Scientist: What is the target, and where does the binder sit?

Colleague: It is a bacterial demethylrebeccamycin-D-glucose O-methyltransferase. An 87-residue minibinder lays its second and third helices against a patch of helices and adjoining loops. All structures and binding outcomes here are predicted, not measured.

Scientist: Here is the target sequence: MIPRELEPESMETAEDVEQYDAMDHSEVNNRFVADFLAAHGPCRGGEILDVGTGTALIPITLARADSYARVVGFDLAPAMIERAEQNVANAGLADRIRCIQADAKSVGAALDGIPFEAIVSNSIIHHIADPRPVLASMVDRISPGGTLMVRDLARPDTEAEVDALVERYAAGESPQARALFHASLRAALTLDEIQAIVAETGLPASCVQRTSDRHWTLIWRRPA

And the starting binder: MKSREEMARELFRKLIEALESMPDPTAQAYAAYGRRLAERGDMSDEQEEHLVFIFFEAFEDIDDDSNDPLRAEIYELYEELISADDD

Co-folded model of the target and the binder:
Amino acid sequence: MIPRELEPESMETAEDVEQYDAMDHSEVNNRFVADFLAAHGPCRGGEILDVGTGTALIPITLARADSYARVVGFDLAPAMIERAEQNVANAGLADRIRCIQADAKSVGAALDGIPFEAIVSNSIIHHIADPRPVLASMVDRISPGGTLMVRDLARPDTEAEVDALVERYAAGESPQARALFHASLRAALTLDEIQAIVAETGLPASCVQRTSDRHWTLIWRRPA
Amino acid sequence: MKSREEMARELFRKLIEALESMPDPTAQAYAAYGRRLAERGDMSDEQEEHLVFIFFEAFEDIDDDSNDPLRAEIYELYEELISADDD
Repeated sequence: MIPRELEPESMETAEDVEQYDAMDHSEVNNRFVADFLAAHGPCRGGEILDVGTGTALIPITLARADSYARVVGFDLAPAMIERAEQNVANAGLADRIRCIQADAKSVGAALDGIPFEAIVSNSIIHHIADPRPVLASMVDRISPGGTLMVRDLARPDTEAEVDALVERYAAGESPQARALFHASLRAALTLDEIQAIVAETGLPASCVQRTSDRHWTLIWRRPA
Repeated sequence: MKSREEMARELFRKLIEALESMPDPTAQAYAAYGRRLAERGDMSDEQEEHLVFIFFEAFEDIDDDSNDPLRAEIYELYEELISADDD
């Protein structure tokens, strides 16, 4: 079992954001949205929060797939939000998607505590040293009948497994992108760790399952 | 000759049918969602096209590579749709 090694957050420049946005995320984002819709059902026109929205690719994918989807995207990085606003405008979706600079740790106070139809988050938990307050805040803000879905990398047991995943999924990427993916795998929680954290919020640990050779996913429906 | 909209609509129906026939619980969940969305009724042609691409990728990941005629029809329609003029 290799230890968790936190990484610094590094998406601070327009160049970093442009490089990120140039990568093809469509398969990962399409699968995330399909899984969300399957768990949640047809959107009902309430607010959906995307925590760690980056350049708004998941909000855009969701809004195109379901005309009732209304999304607020949060990201800490001003450069990400600037690009996200451009992407939303270019997609013609500014009437249904808003992007706001905000820290994931402030979800509990965000938007005066309005209840969300759903909260989604992809690939940000490994950046957070202690995700317990953030996850608890997300759980608290889900409206009755609403859905929480959080996905992130699962930390492998061994360095050999980390290396194998980097070769499998980042083989064609730059040395910098390969190093970033390697660091992200080491910063991630294991399945057991996130299951224990989720249980502390009062949810069944079974709400978190391994959903690929490199991801865990938390899916929880609040009772109507 | 089928329009782009007719191809997407036919492909969506076939994808849901194929997913519904699979024993995989994830396929069952996707099929259930597709039927609930169709029952809501307001799906625009543009929304349907985006759903088709999302659901085709999901279907592809789950597909058991069986040689049944429905699977063959899905791949043929998808190829026809992505090669169609989208102007």

Would you expect the binder mutations L37M and E57D to destabilise the complex?

Colleague: No, it is likely stabilised, and this variant becomes the incumbent. On helix 2, methionine meets target P42 as leucine does. On helix 3, the shorter aspartate keeps the hydrogen bond to target N30 with less packing. These contacts don't explain the gain.

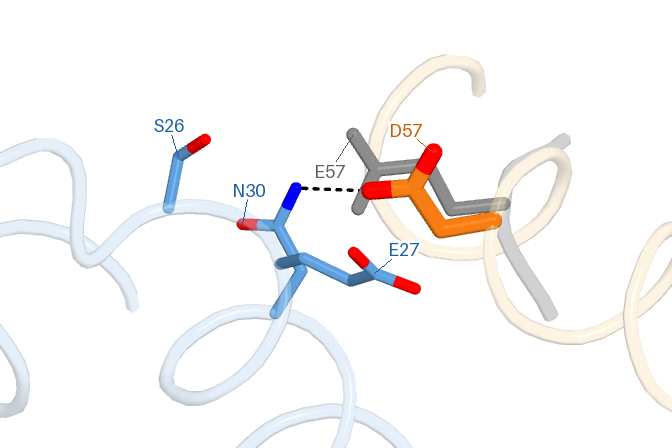
E57D beside target S26, E27 and N30, with the old side chain gray, the new orange and target residues blue. Dashes in these pictures mark polar contacts in a single prediction; some don't hold up in repeat predictions, and the text doesn't count them.

Scientist: Does L51T with D61A retain, exceed or fall short of the incumbent's binding?

Colleague: It falls far short in the prediction, with no reliable placement. The binder gives up L51's nonpolar contact with target A65 and D61's salt bridge to target R31. Either loss could be responsible.

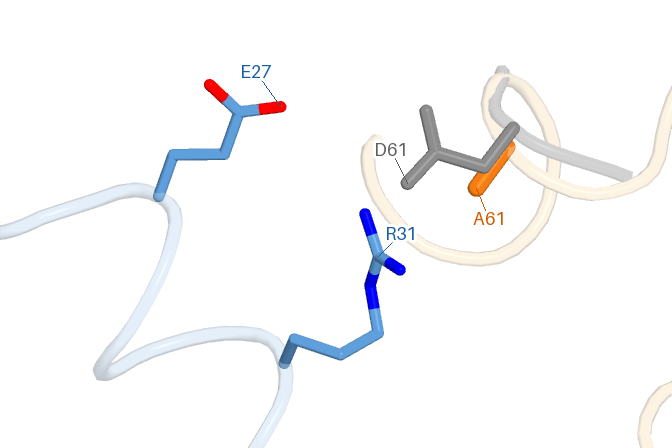
D61A near target E27 and R31, overlaid on the earlier design's pose.

Scientist: Good or bad for binding: Q47R with E60K?

Colleague: Very bad, as modelled. Binder Q47, on helix 3, hydrogen-bonds to the backbone of target A65. Arginine bonds to target S67 instead, and binder D42 loses its bond to target Y68. Neither residue at binder position 60 makes steady contact.

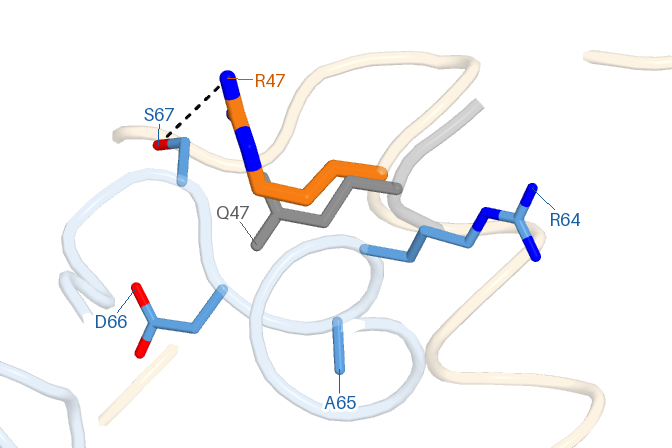
Q47R beside target R64, A65, D66 and S67.

Scientist: How does the Y30L, R40E variant compare with the incumbent?

Colleague: It is predicted to bind more tightly, so both helix 2 mutations carry forward. Leucine still covers target A34 and A38, a natural nonpolar match, though tyrosine's hydrogen bond to target D35 goes. Glutamate drops arginine's contacts, including a salt bridge to target D66. Binder Y33 now bonds to that aspartate, and binder A29 meets target A38, so a better overall fit may outweigh the losses.

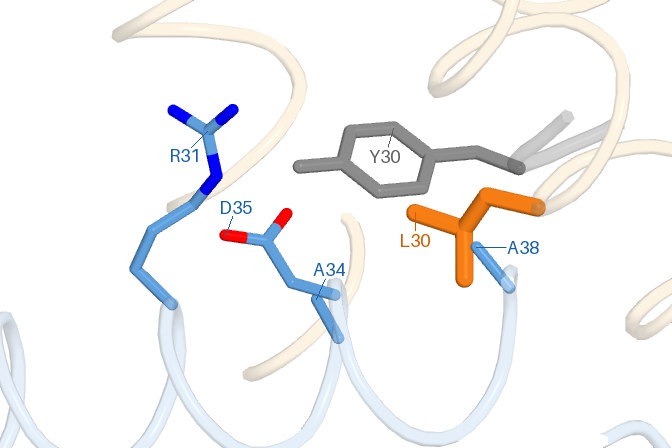
Y30L among target R31, A34, D35 and A38.

Scientist: Would H50N with L51R strengthen the grip?

Colleague: No, the computed grip is far weaker. Asparagine keeps histidine's contact with target R64. Arginine bonds to the backbone of target A65, while binder Q47 loses its hold there, suggesting that the long, charged newcomer displaces it.

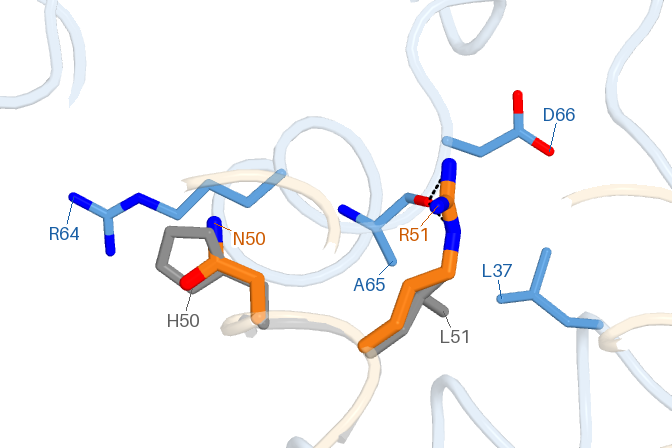
L51R and H50N with target L37, R64, A65 and D66.

Scientist: Would L30E with Q47N destabilise the complex?

Colleague: Yes, probably severely, and no dependable pose emerges. Glutamate brings charge to where leucine covers target A34 and A38, and asparagine may be too short for glutamine's bond to target A65.

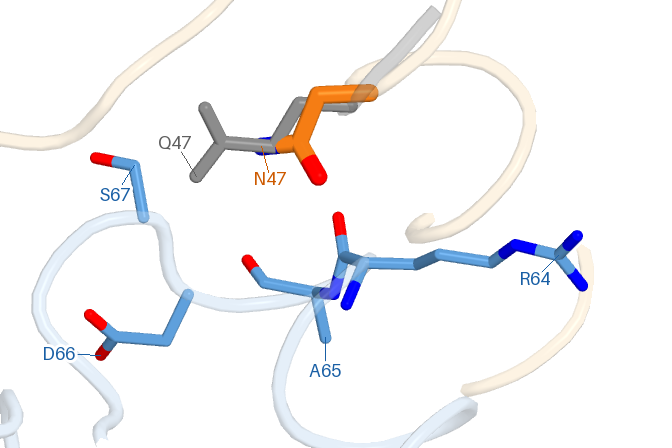
Q47N near target R64 to S67, superposed on the earlier design's pose.

Scientist: Where does A29G with N67A stand against the incumbent?

Colleague: It is expected to retain about the same binding, so the incumbent stays. Glycine only grazes target A38, but binder T26 gains contact with target D35, perhaps compensating. Binder loop position 67 has no steady contact either way.

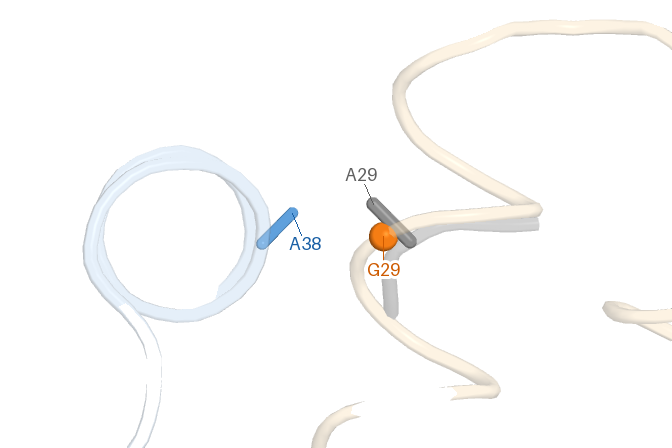
A29G beside target A38.

Scientist: Is Q47V with L51R good or bad for binding?

Colleague: Bad, by prediction. Valine's side chain cannot hydrogen-bond and hardly reaches target R64 or A65. Arginine bonds to that alanine's backbone but gives up leucine's packing, apparently a poor exchange.

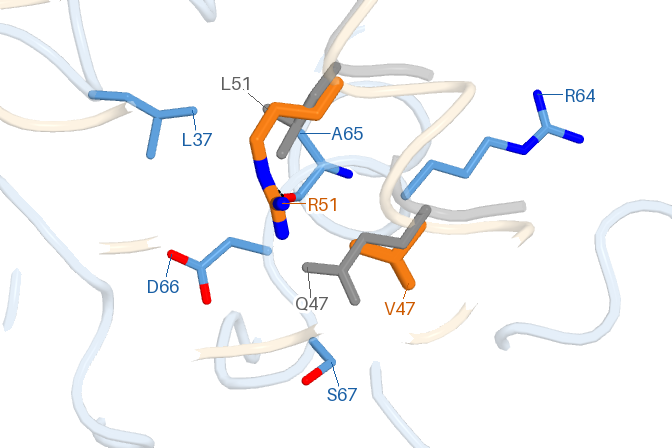
Q47V and L51R with target L37 and R64 to S67.

Scientist: Describe how Q47N with H50Y binds.

Colleague: More weakly than the incumbent, as modelled. Asparagine bonds to the backbone of target R64 rather than A65, and tyrosine adds a hydrogen bond to the same arginine. The new bonds seem not to replace what glutamine provides.

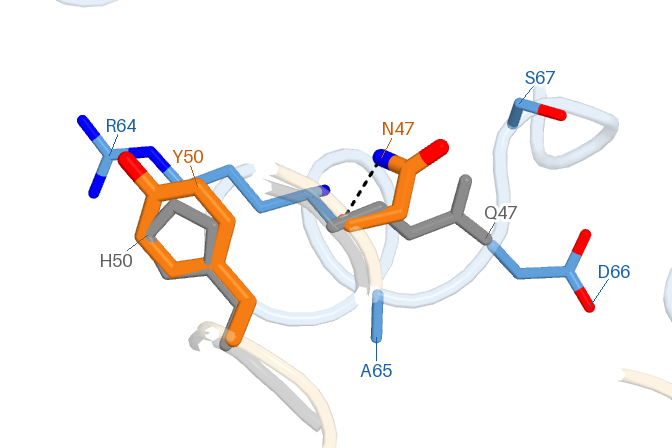
Q47N and H50Y beside target R64 to S67.

Scientist: Would T26R with L30F tighten the hold?

Colleague: No, the predicted hold is much weaker, and the binder's placement is uncertain. In the incumbent, T26 skims target D35 and A38, while L30 rests on target A34 and A38. Two larger side chains may crowd that helix face.

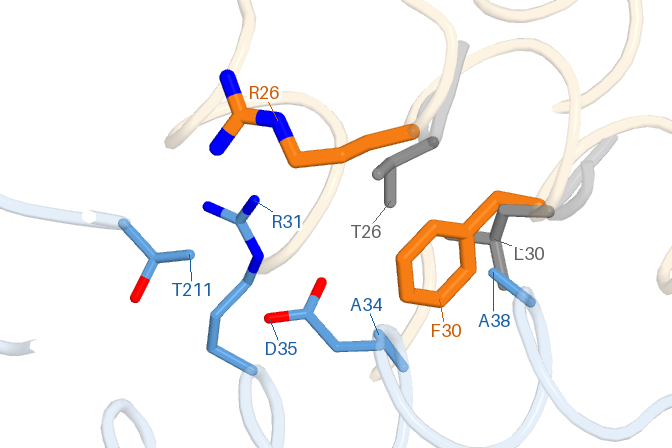
L30F and T26R near target R31, A34, D35 and A38, overlaid on the earlier design's pose.

Scientist: Do you expect Y33M with R36W to destabilise the complex?

Colleague: Yes, greatly, with no trustworthy pose predicted. Binder Y33 lies across target L37, G41 and P42 and bonds to target D66, and methionine has neither its ring nor its hydroxyl. Tryptophan might also fit poorly where binder R36 meets target P42.

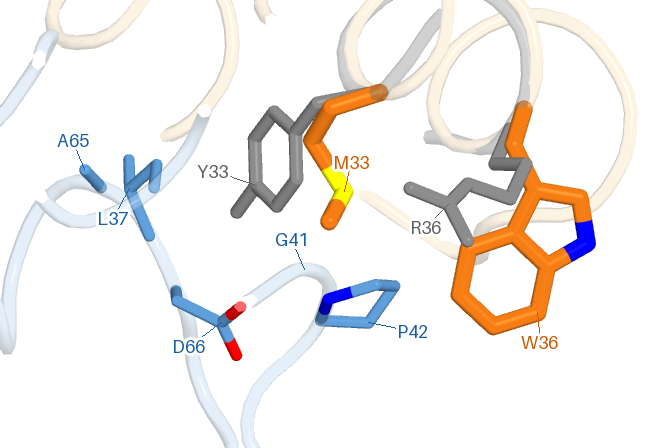
Y33M and R36W near target L37, G41, P42 and D66, placed on the earlier design's pose.

Scientist: Does M37I with Q47D match, exceed or trail the incumbent?

Colleague: Its computed binding trails far behind. Isoleucine loses methionine's faint contact with target A65 and D66. Aspartate lacks glutamine's hydrogen-bond donor, loses target A65 and merely brushes target R64, plausibly the greater cost.

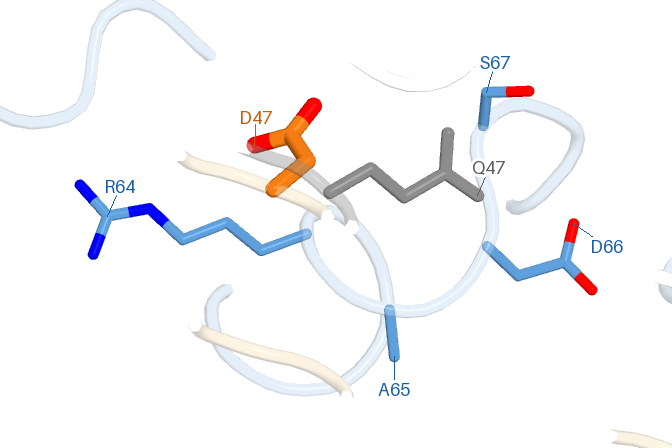
Q47D beside target R64 to S67.

Scientist: Good or bad: A29G with H50N?

Colleague: Neither, as predicted. Glycine again loosens contact with target A38, while asparagine stays against target R64 and adds a bond to its backbone. This points to L51R as the likelier problem in the earlier H50N pairing.

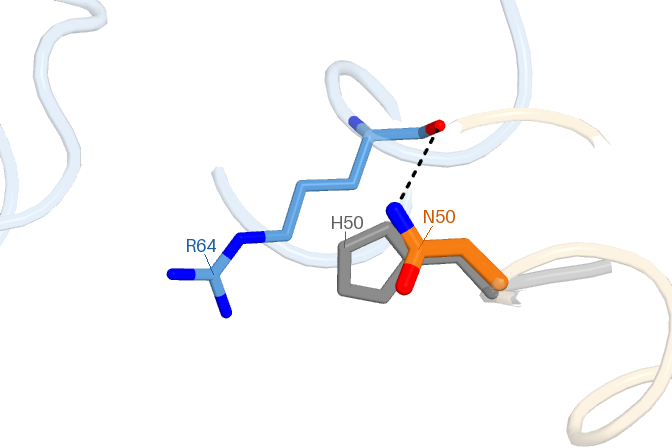
H50N beside target R64.

Scientist: How does L30F with I54A compare?

Colleague: Its modelled binding is far weaker, without a convincing pose. Binder I54, on helix 3, nestles among target N30, A34 and T61, where alanine would probably leave a gap. Phenylalanine may also fit the target's alanines less well than leucine, and the effects can't be separated.

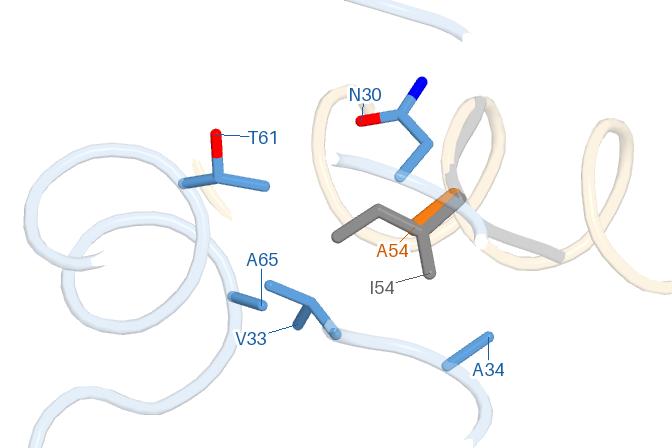
I54A near target N30, V33, A34 and T61, superposed on the earlier design's pose.

Scientist: Would H50K with D57E strengthen binding?

Colleague: No, predicted binding stays roughly level. Lysine keeps contact with target R64, reaches target T61 and bonds to target N30. Glutamate loses aspartate's bond to that asparagine but still lies against it, so the changes may offset each other.

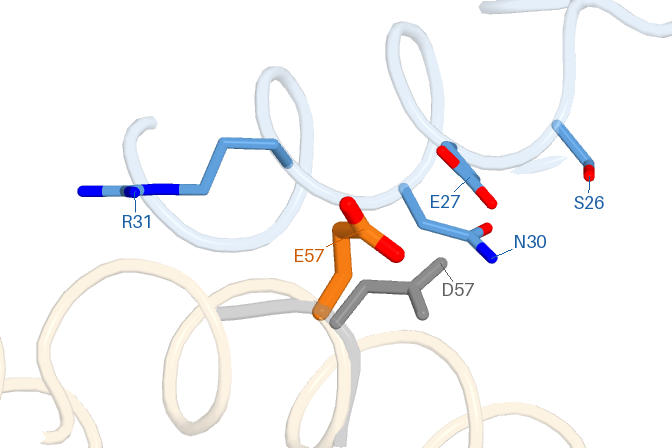
D57E with target S26, E27, N30 and R31.

Scientist: Would D57T with A58H destabilise the complex?

Colleague: No, stability likely stays about the same. Threonine preserves the bond to target N30 and removes a negative charge near target E27. Histidine, like the alanine it replaces, makes only glancing contact around target A34.

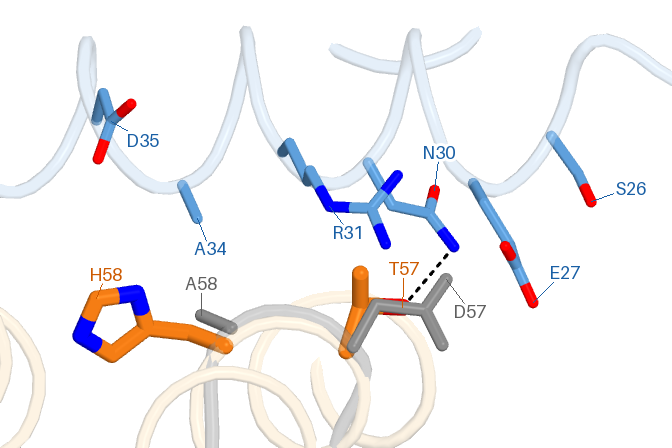
D57T and A58H with target E27, N30, R31, A34 and D35.

Scientist: Does Y33R with Q47R retain, exceed or fall short of the incumbent's binding?

Colleague: It is predicted to fall far short, with no clear docking position. Flexible, charged arginines replace both the ring against target L37, G41 and P42 and the amide bonded to target A65, probably disturbing both helices' footing.

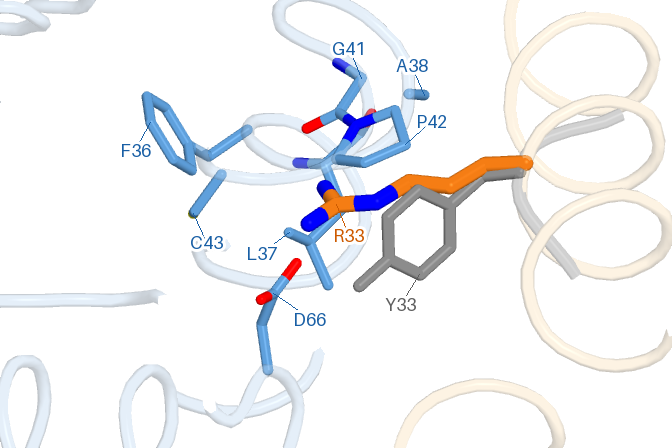
Y33R near target L37, G41, P42 and D66, overlaid on the earlier design's pose.

Scientist: Which design is best overall?

Colleague: The one carrying Y30L, L37M, R40E and E57D. Its interface is confidently modelled, and its predicted binding is far better than the start's. Its sequence is: MKSREEMARELFRKLIEALESMPDPTAQALAAYGRRMAEEGDMSDEQEEHLVFIFFDAFEDIDDDSNDPLRAEIYELYEELISADDD

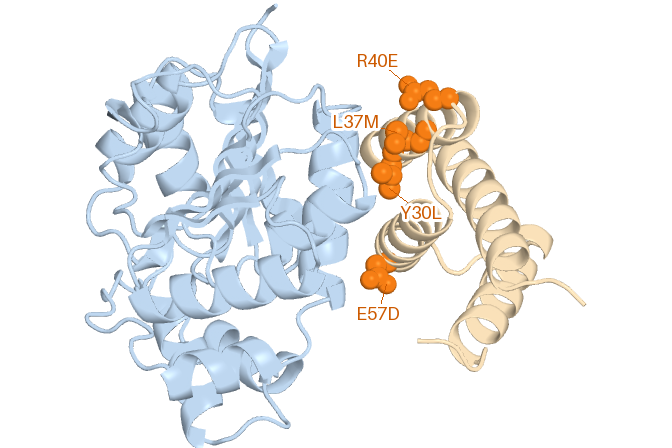
The final complex, with the target pale blue, the binder pale orange and side chains changed from the start as orange spheres.

Scientist: So what does this target want from a binder?

Colleague: The mutations come in pairs, so individual preferences are inferences. On binder helix 2, the predictions favor leucine at 30 over target A34 and A38, and tyrosine at 33 spanning target L37, G41 and P42 while bonding to target D66, with binder R36 alongside.

On helix 3, they favor glutamine at 47 for the backbone of target A65, aliphatic side chains at 51 and 54, and an acid at 61 facing target R31. Binder positions 50 and 57 are more forgiving, accepting several polar residues.

They argue against charge or a phenyl ring at binder position 30, polar residues at 51, shrinking 54 and removing the tyrosine at 33. Most consistently, they favor keeping binder Q47, since every variant that replaces it is predicted to bind more weakly.